Shaping a nanobody against the UPF0235 protein A4E68_00858

The starting design is a 114-residue nanobody that lays its CDR2 along a strand of its target, the UPF0235 protein A4E68_00858 from Thermodesulfobacteriota. Every structure here is predicted, and every effect on binding is a computed judgement of the modelled interface, not a measurement.

Target sequence: MPTLTVRETDRGVAFQIRVLPRSSRCELAGLHGDALKIRITAPPVEGRANEECIRFLSSLLNVKKSDVAIAAGQKSKNKRVTVAGLTPGDILRAIPENFHDGE

Starting nanobody: QVQLQESGGGLVQAGGSLRLSCAASGSILSSAAMGWYRQAPGKQREFVAISGGGIEAYAGSVKGRFTISRDNAKNTVYLQMNSLEPEDTAVYYCNVDLGGQNYWGQGTQVTVSA

Predicted starting complex, target first:
């Protein structure tokens, strides 16, 4: 069973993401270890990858961009994200059932 | 309308194991998130584990030691707790998140002695 590590915060939730840059499209790509795997189109240039992650996650989770923050790993493929106003259940509901990376 | 009944709590020595169960009455869709929270004396209730949508999520402090599992035919969720530590002492609450509506059990006490 794929697993995700989630921490409740005073204002919402925190979890890890693993970013795959320079993909053909921005999309949820399953789980990697205990992190949510995300393909992005941006090159791994400071700021652009983070902005794309925030935009994608805010759309996926149906929250404002200001509710999503990169709390750690701004220069890394492995990032810690916080999302205000959500519960762990909200995160799970946003993930499609049986979503897996391609071969 | 959903009622939850926890069981399986008790007293155990550090390093030991317990298995919690939570049976739900009423109709629970397989897509509903079911899980566990806990509250220690003097602390706020905190997330432990949740299962739904074909994945599991864990708090970092319990990952690797606790395993959530689910029997949708019985509307039951389990929490296998291994390598218990005194810091795991708390009342454990079952939770069902049905479309954003949260349902809670009355709790079961877990006490881990040194």
């Amino acid at each position: 069973m794929p697993t995700l590590t989630v921490r409740e915060t005073d204002r919402g939730v925190a979890f890890q993401i693993r970013v795959l840059p320079r993909s053909s499209r921005c999309e949820l790509a399953g789980l990697h270890g205990d992190a949510l795997k995300i393909r992005i189109t941006a090159p791994p240039v400071e700021g652009r990858a983070n902005e794309e992650c925030i935009r994608f996650l805010s759309s996926l989770l149906n929250v404002k961009k200001s509710d999503v923050a990169i709390a750690a790993g701004q220069k890394s493929k492995n990032k810690r994200v916080t999302v205000a106003g959500l519960t762990p259940g909200d995160i799970l509901r946003a993930i499609p059932e049986n979503f897996h990376d391609g071969e | 309308q959903v009622q939850l009944q926890e069981s399986g709590g008790g007293l155990v020595q550090a390093g030991g194991s317990l298995r919690l169960s939570c049976a739900a009455s009423g109709s629970i869709l397989s897509s509903a998130a079911m899980g566990w929270y806990r509250q220690a004396p003097g602390k706020q209730r905190e997330f432990v584990a949740i299962s739904g949508g074909g994945i599991e999520a864990y708090a970092g402090s319990v990952k690797g030691r606790f395993t959530i599992s689910r029997d949708n035919a019985k509307n039951t969720v389990y929490l296998q707790m291994n390598s218990l530590e005194p810091e795991d002492t708390a009342v454990y609450y079952c939770n069902v998140d049905l479309g954003g509506q949260n349902y809670w059990g009355q709790g079961t006490q877990v006490t881990v002695s040194a």

Residues are numbered sequentially along each chain, without an antibody scheme. The backbones of binder Glu56 and Tyr58 hydrogen-bond to those of target Pro2, Leu4 and Val6, as in a beta sheet. Between them, Ala57 faces target Leu4 and Val6, while binder Ile50 and Ile55 reach Leu92 on a target helix. From the framework, Phe47 rests against target Val6, Glu8 and Pro88. Salt bridges join binder Lys63 to target Asp34 and binder Asp97 to target Arg93. Each step modifies the incumbent, the best design so far.

What happens when CDR2 takes two swaps together, G52N and E56Q? The modelled interface improves, and this design becomes the incumbent. Gly52 only grazes target Leu92, whereas Asn52 has a side chain to set against it, and binder Ala57 now reaches that leucine too. Gln56 keeps the backbone bond to target Leu4 but lets go of Met1 and Pro2, and binder Phe47 loses a backbone hydrogen bond to target Glu8. Better cover for Leu92 may outweigh these losses, though neither swap can be credited alone.

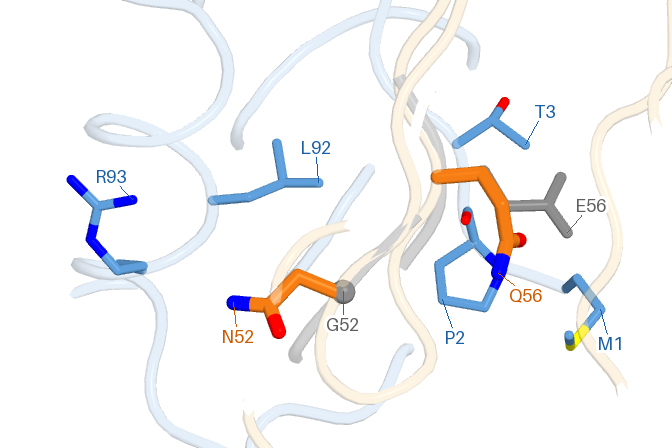
G52N and E56Q near target Met1, Pro2 and Leu92, with old side chains gray, new ones orange and target residues blue. Throughout, dashed lines are the polar contacts of just the one model drawn; the text goes by what most predictions agree on, which may be fewer bonds.

Does it matter if I55V trims a carbon from a CDR2 side chain? The swap is predicted to be harmless but no help, so Ile55 stays. Isoleucine touches target Leu31 and valine touches Ile95 instead, apparently an even trade of hydrophobic partners.

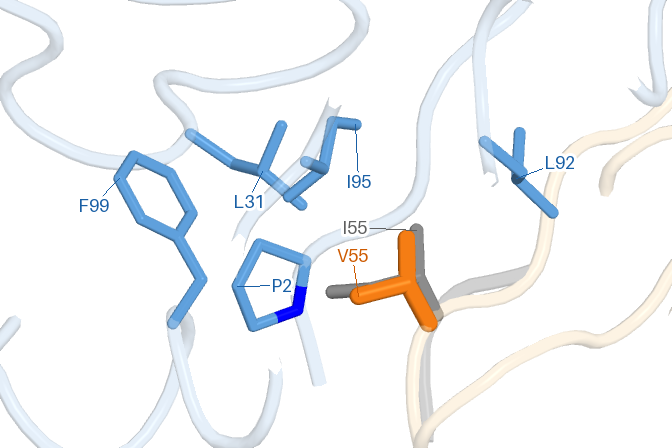
I55V with target Leu31, Leu92 and Ile95.

How does A57Y fare, replacing a CDR2 methyl group with an aromatic side chain? It ranks far worse and is dropped. Ala57 nestles among target Leu4, Val6 and Leu92, but the tyrosine variant cannot be placed reliably on the target. The ring is probably too bulky for the space between strand and helix.

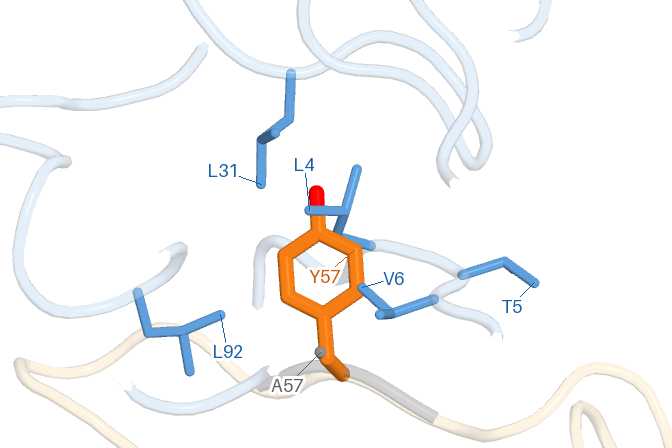
A57Y laid onto the earlier design's pose, with target Leu4, Val6 and Leu92.

What about lengthening an acidic side chain in CDR3 with D97E? The ranking hardly moves, and Asp97 remains. Glutamate adds a hydrogen bond to target Thr87, but both acids form the salt bridge with Arg93 and both lie near the like charge of target Asp90. The balance of attraction and repulsion seems little changed.

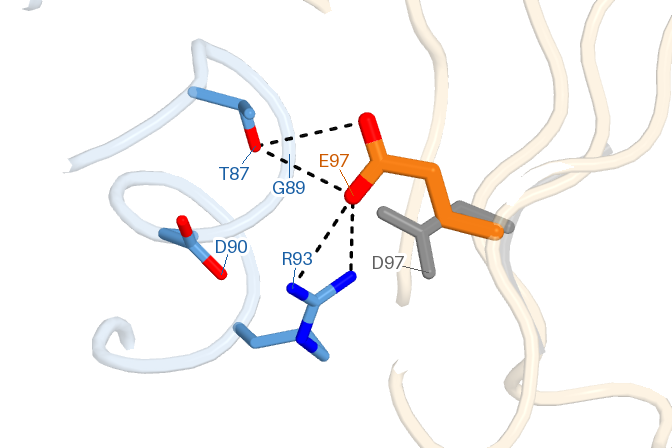
D97E with target Thr87, Asp90 and Arg93.

What comes of pairing I55H with Y58T in CDR2? The result is a far poorer predicted binder, and neither swap is kept. In the incumbent, Ile55 meets target Leu31, and Tyr58 lies against target Thr3 while its backbone pairs with the strand. The variant has no dependable pose to compare. Losing hydrophobic surface at both sites could be responsible, but their shares cannot be separated.

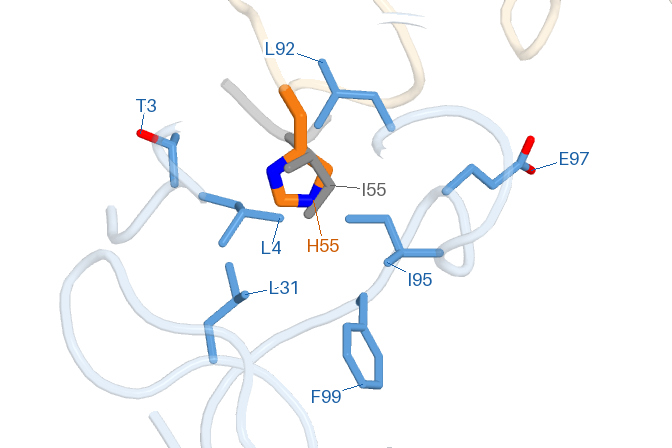
I55H with target Leu31, Leu92 and Ile95.

Suppose Q56L makes a polar CDR2 position hydrophobic: what follows? The modelled interface deteriorates, so Gln56 stays. Leucine retains the backbone bond to target Leu4, adds one to Pro2 and touches Met1 and Thr3, while binder Ile55 gains target Phe99. These contacts do not explain the decline, a reminder that more contacts need not mean a better design.

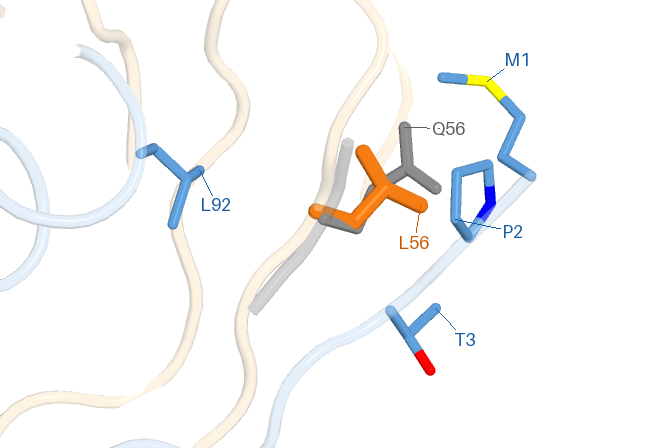
Q56L with target Met1, Pro2 and Thr3.

What does S51V do, exchanging a small polar CDR2 residue for a branched nonpolar one? It is predicted to strengthen binding and joins the incumbent. Serine and valine both merely brush target Leu92, so direct contact offers no explanation. Valine favors extended backbones and may steady this part of the binder.

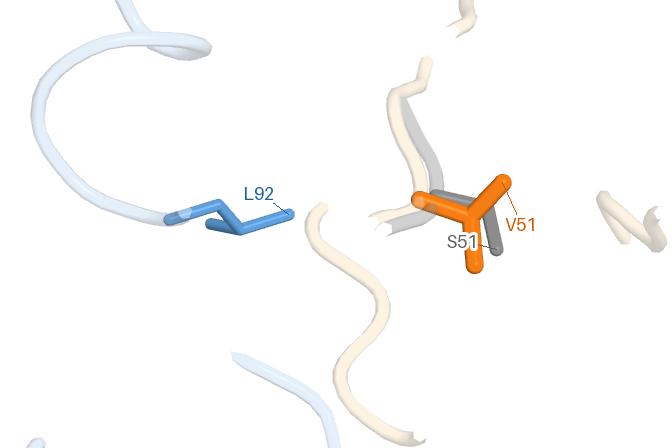
S51V beside target Leu92.

Back at binder position 56, how does Q56T compare? It ranks about level, and glutamine is retained. Here Gln56 touches target Thr3 and pairs with Leu4. Threonine keeps that pairing, hydrogen-bonds to Pro2 and Thr3 and touches Met1. However, binder Tyr58 loses its packing against target Thr3 and binder Lys63 its hydrogen bond to it, so gains and losses may cancel.

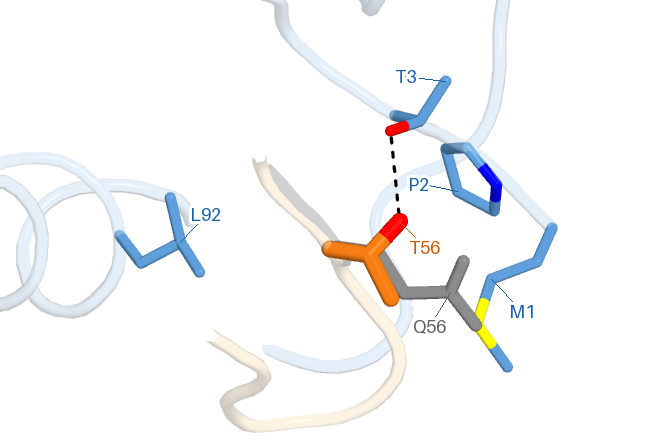
Q56T with target Met1, Pro2 and Thr3.

What if A57L puts a larger aliphatic side chain in CDR2? This is a better predicted binder, and it becomes the incumbent. Leucine keeps alanine's contacts with target Leu4, Val6 and Leu92 and extends to Pro88. It plausibly fills a hydrophobic hollow that alanine leaves partly empty and tyrosine overfills. Elsewhere, binder Val51 now meets target Met1, and binder Asn52 touches and hydrogen-bonds to target Glu97. Binder Asp97 is no longer close to target Asp90, though binder Lys63 loses its packing against target Asp34.

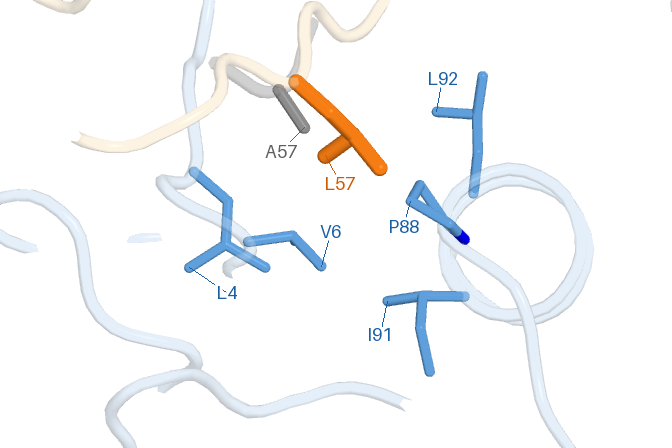
A57L among target Leu4, Val6, Pro88, Ile91 and Leu92.

What is the effect of giving a CDR2 glycine an acidic side chain with G54D? The swap is predicted to be harmful and is set aside. Gly54 only skims target Met1, Pro2 and Glu97. Asp54 makes a backbone hydrogen bond with Glu97, and binder Ile55 and Leu57 gain contacts, but binder Val51 and Asn52 stop packing against target Met1 and Glu97, respectively. The turn may depend on backbone angles that glycine adopts most easily.

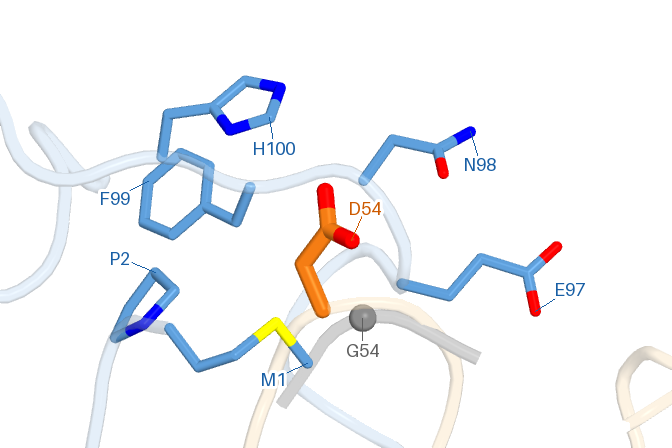
G54D with target Met1, Pro2 and Glu97.

How do Q56N in CDR2 and G99R in CDR3 behave together? The modelled interface deteriorates sharply, and the incumbent stands. The shorter Asn56 preserves the backbone pairing and the contact with target Thr3 but loses Met1. Gly99 lies just within reach of target Arg93, whereas Arg99 finds no consistent partner. Binder Val51 also loses target Met1, and Asn52 its hydrogen bond to target Glu97. A looser hold on the target's N-terminus or repulsion between the arginines could contribute, but this step isolates neither.

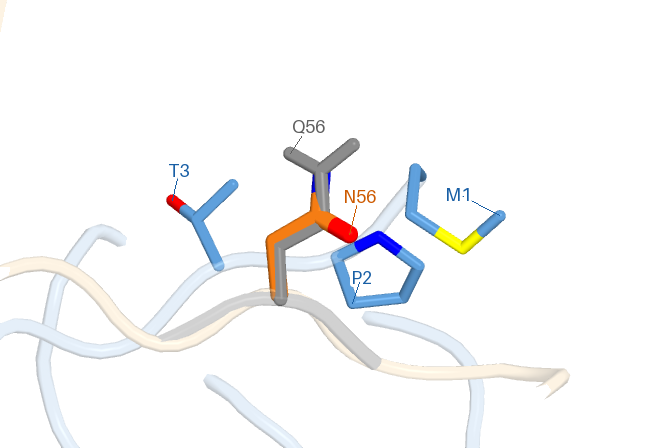
Q56N with target Met1, Pro2 and Thr3.

And if V51D and G99K add a negative charge to CDR2 and a positive one to CDR3? The pair ranks worse and is not carried forward. Asp51 retains only a trace of valine's contact with target Met1, and Lys99 trades glycine's faint touch on target Arg93 for nothing lasting. Binder Asn52 parts from target Glu97, and binder Gln56 no longer lies against target Thr3. Neither charge appears to find a partner that would repay those losses.

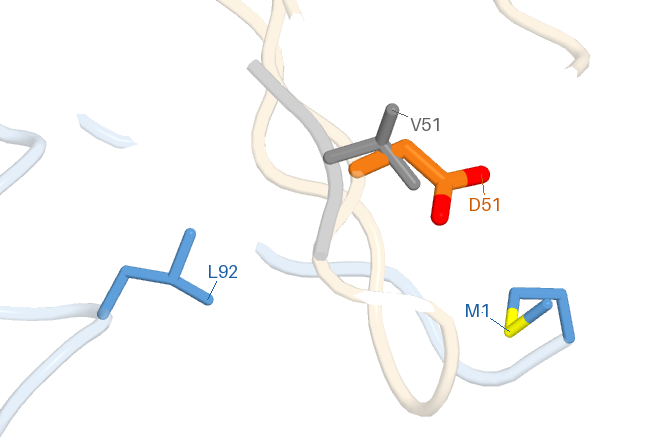
V51D with target Met1 and Leu92.

What does L57N show, with a polar side chain of about leucine's size? It is predicted to weaken binding greatly, so Leu57 stays. Leucine sits among target Leu4, Val6, Pro88 and Leu92, whereas the asparagine variant yields no trustworthy placement. Those nonpolar side chains offer an amide no hydrogen bonds, which likely makes burying it costly.

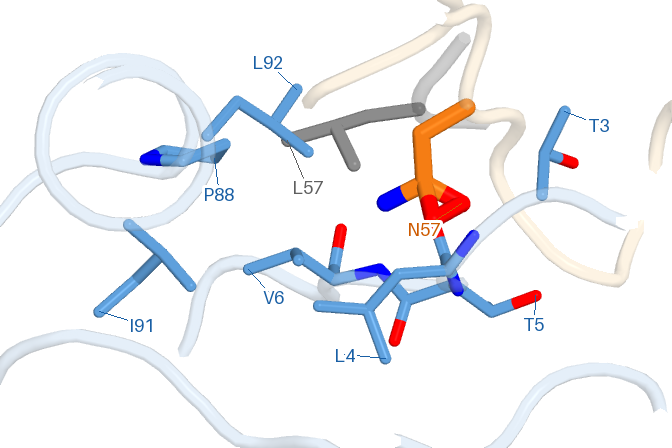
L57N with target Leu4, Val6, Pro88 and Leu92.

How does V51D do on its own? It ranks far worse than the incumbent, which keeps valine. Again the contact with target Met1 fades, and binder Asn52 loses its hold on target Glu97. Aspartate is therefore enough to do the predicted damage without G99K. With valine also ahead of serine, this position seems to prefer a nonpolar, strand-forming residue.

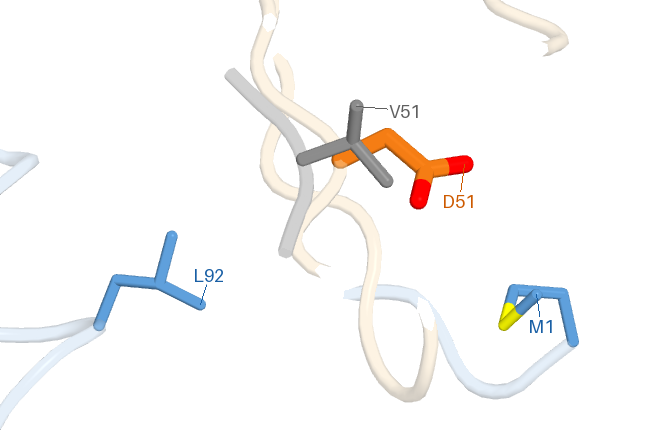
The single swap V51D beside target Met1 and Leu92.

What of L57Q, which brings a longer, more flexible amide to CDR2? It makes a much poorer predicted binder and is discarded. Leucine's contacts across the target's strand and helix give way to an uncertain pose. Since both amides fare badly, polarity is a likelier cause than reach.

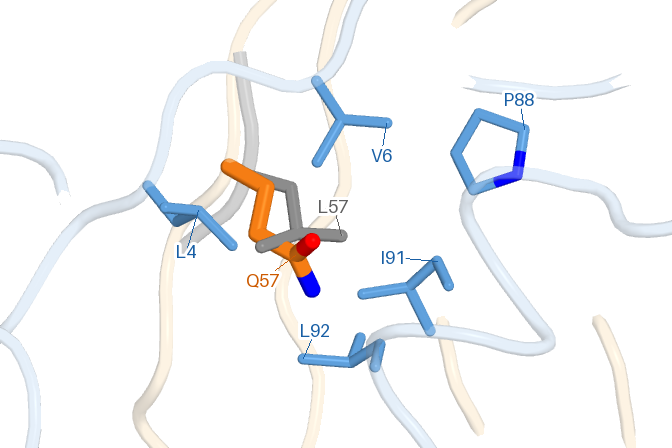
L57Q laid onto the earlier design's pose, with target Leu4, Val6, Pro88 and Leu92.

How does the CDR2 turn respond to the uncharged side chain of G54M? The modelled interface deteriorates, and Gly54 remains. Methionine lies against target Glu97 and Asn98, more contact than glycine makes, but binder Asn52 loses both its packing and its hydrogen bond with Glu97. Two very different replacements disturb the same neighbor, which suggests that having no side chain is what suits this site.

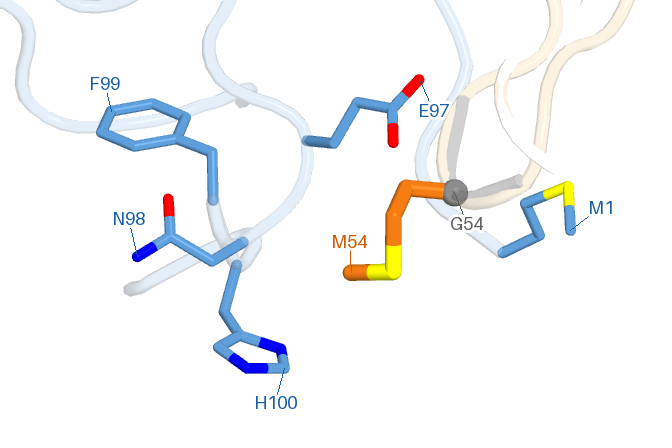
G54M with target Met1, Glu97 and Asn98.

Does exchanging a CDR2 ring for a branched chain, Y58I, change anything? Predicted binding is about the same, so the incumbent keeps Tyr58. Isoleucine likewise touches target Thr3 and pairs with Leu4 and Val6. Binder Gln56, Leu57 and Gly60 gain interactions with target Thr3, Ile91 and Val6, respectively, while Asn52 loses its hydrogen bond to target Glu97. The ring itself appears dispensable.

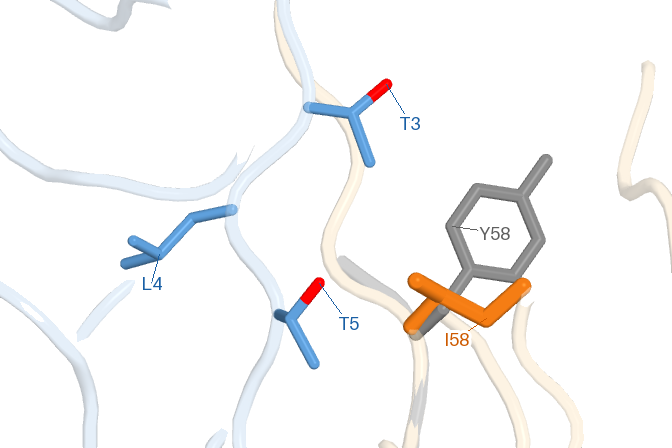
Y58I with target Thr3, Leu4 and Thr5.

The best design overall carries S51V, G52N, E56Q and A57L. It ranks far better than the starting nanobody, and its interface is predicted with confidence.

Final nanobody: QVQLQESGGGLVQAGGSLRLSCAASGSILSSAAMGWYRQAPGKQREFVAIVNGGIQLYAGSVKGRFTISRDNAKNTVYLQMNSLEPEDTAVYYCNVDLGGQNYWGQGTQVTVSA

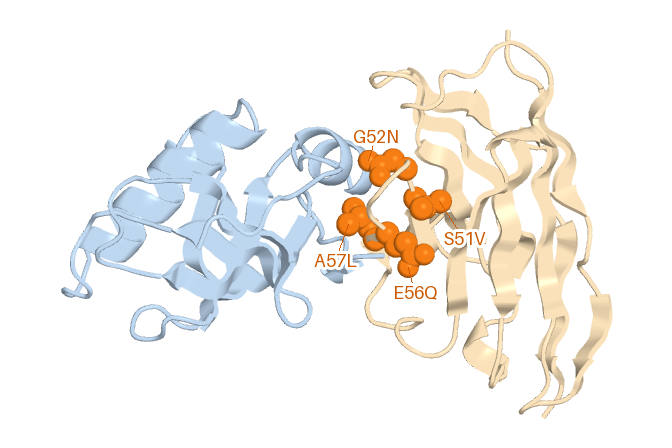
The whole final complex, with the target pale blue, the binder pale orange and the side chains that differ from the start as orange spheres.

Against this target, the predictions favor a binder that pairs the backbone of positions 56 and 58 with the target's N-terminal strand and sets a medium-sized hydrophobic side chain, leucine at 57, between that strand and the helix. Glutamine or threonine serves at 56, tyrosine or isoleucine at 58, and isoleucine or valine at 55. Nearby they favor valine at 51 and glycine at 54, with Asn52 reaching target Leu92 and Glu97. Either acid at binder position 97 can pair with target Arg93. Binder Phe47, Ile50 and Lys63 complete the modelled interface, though no step tests them.

The predictions disfavor tyrosine or a polar amide at 57, aspartate at 51, leucine at 56, and aspartate or methionine at 54. They also disfavor I55H with Y58T and Q56N with G99R, which can be judged only as pairs. An added contact is best weighed against what the neighboring residues give up.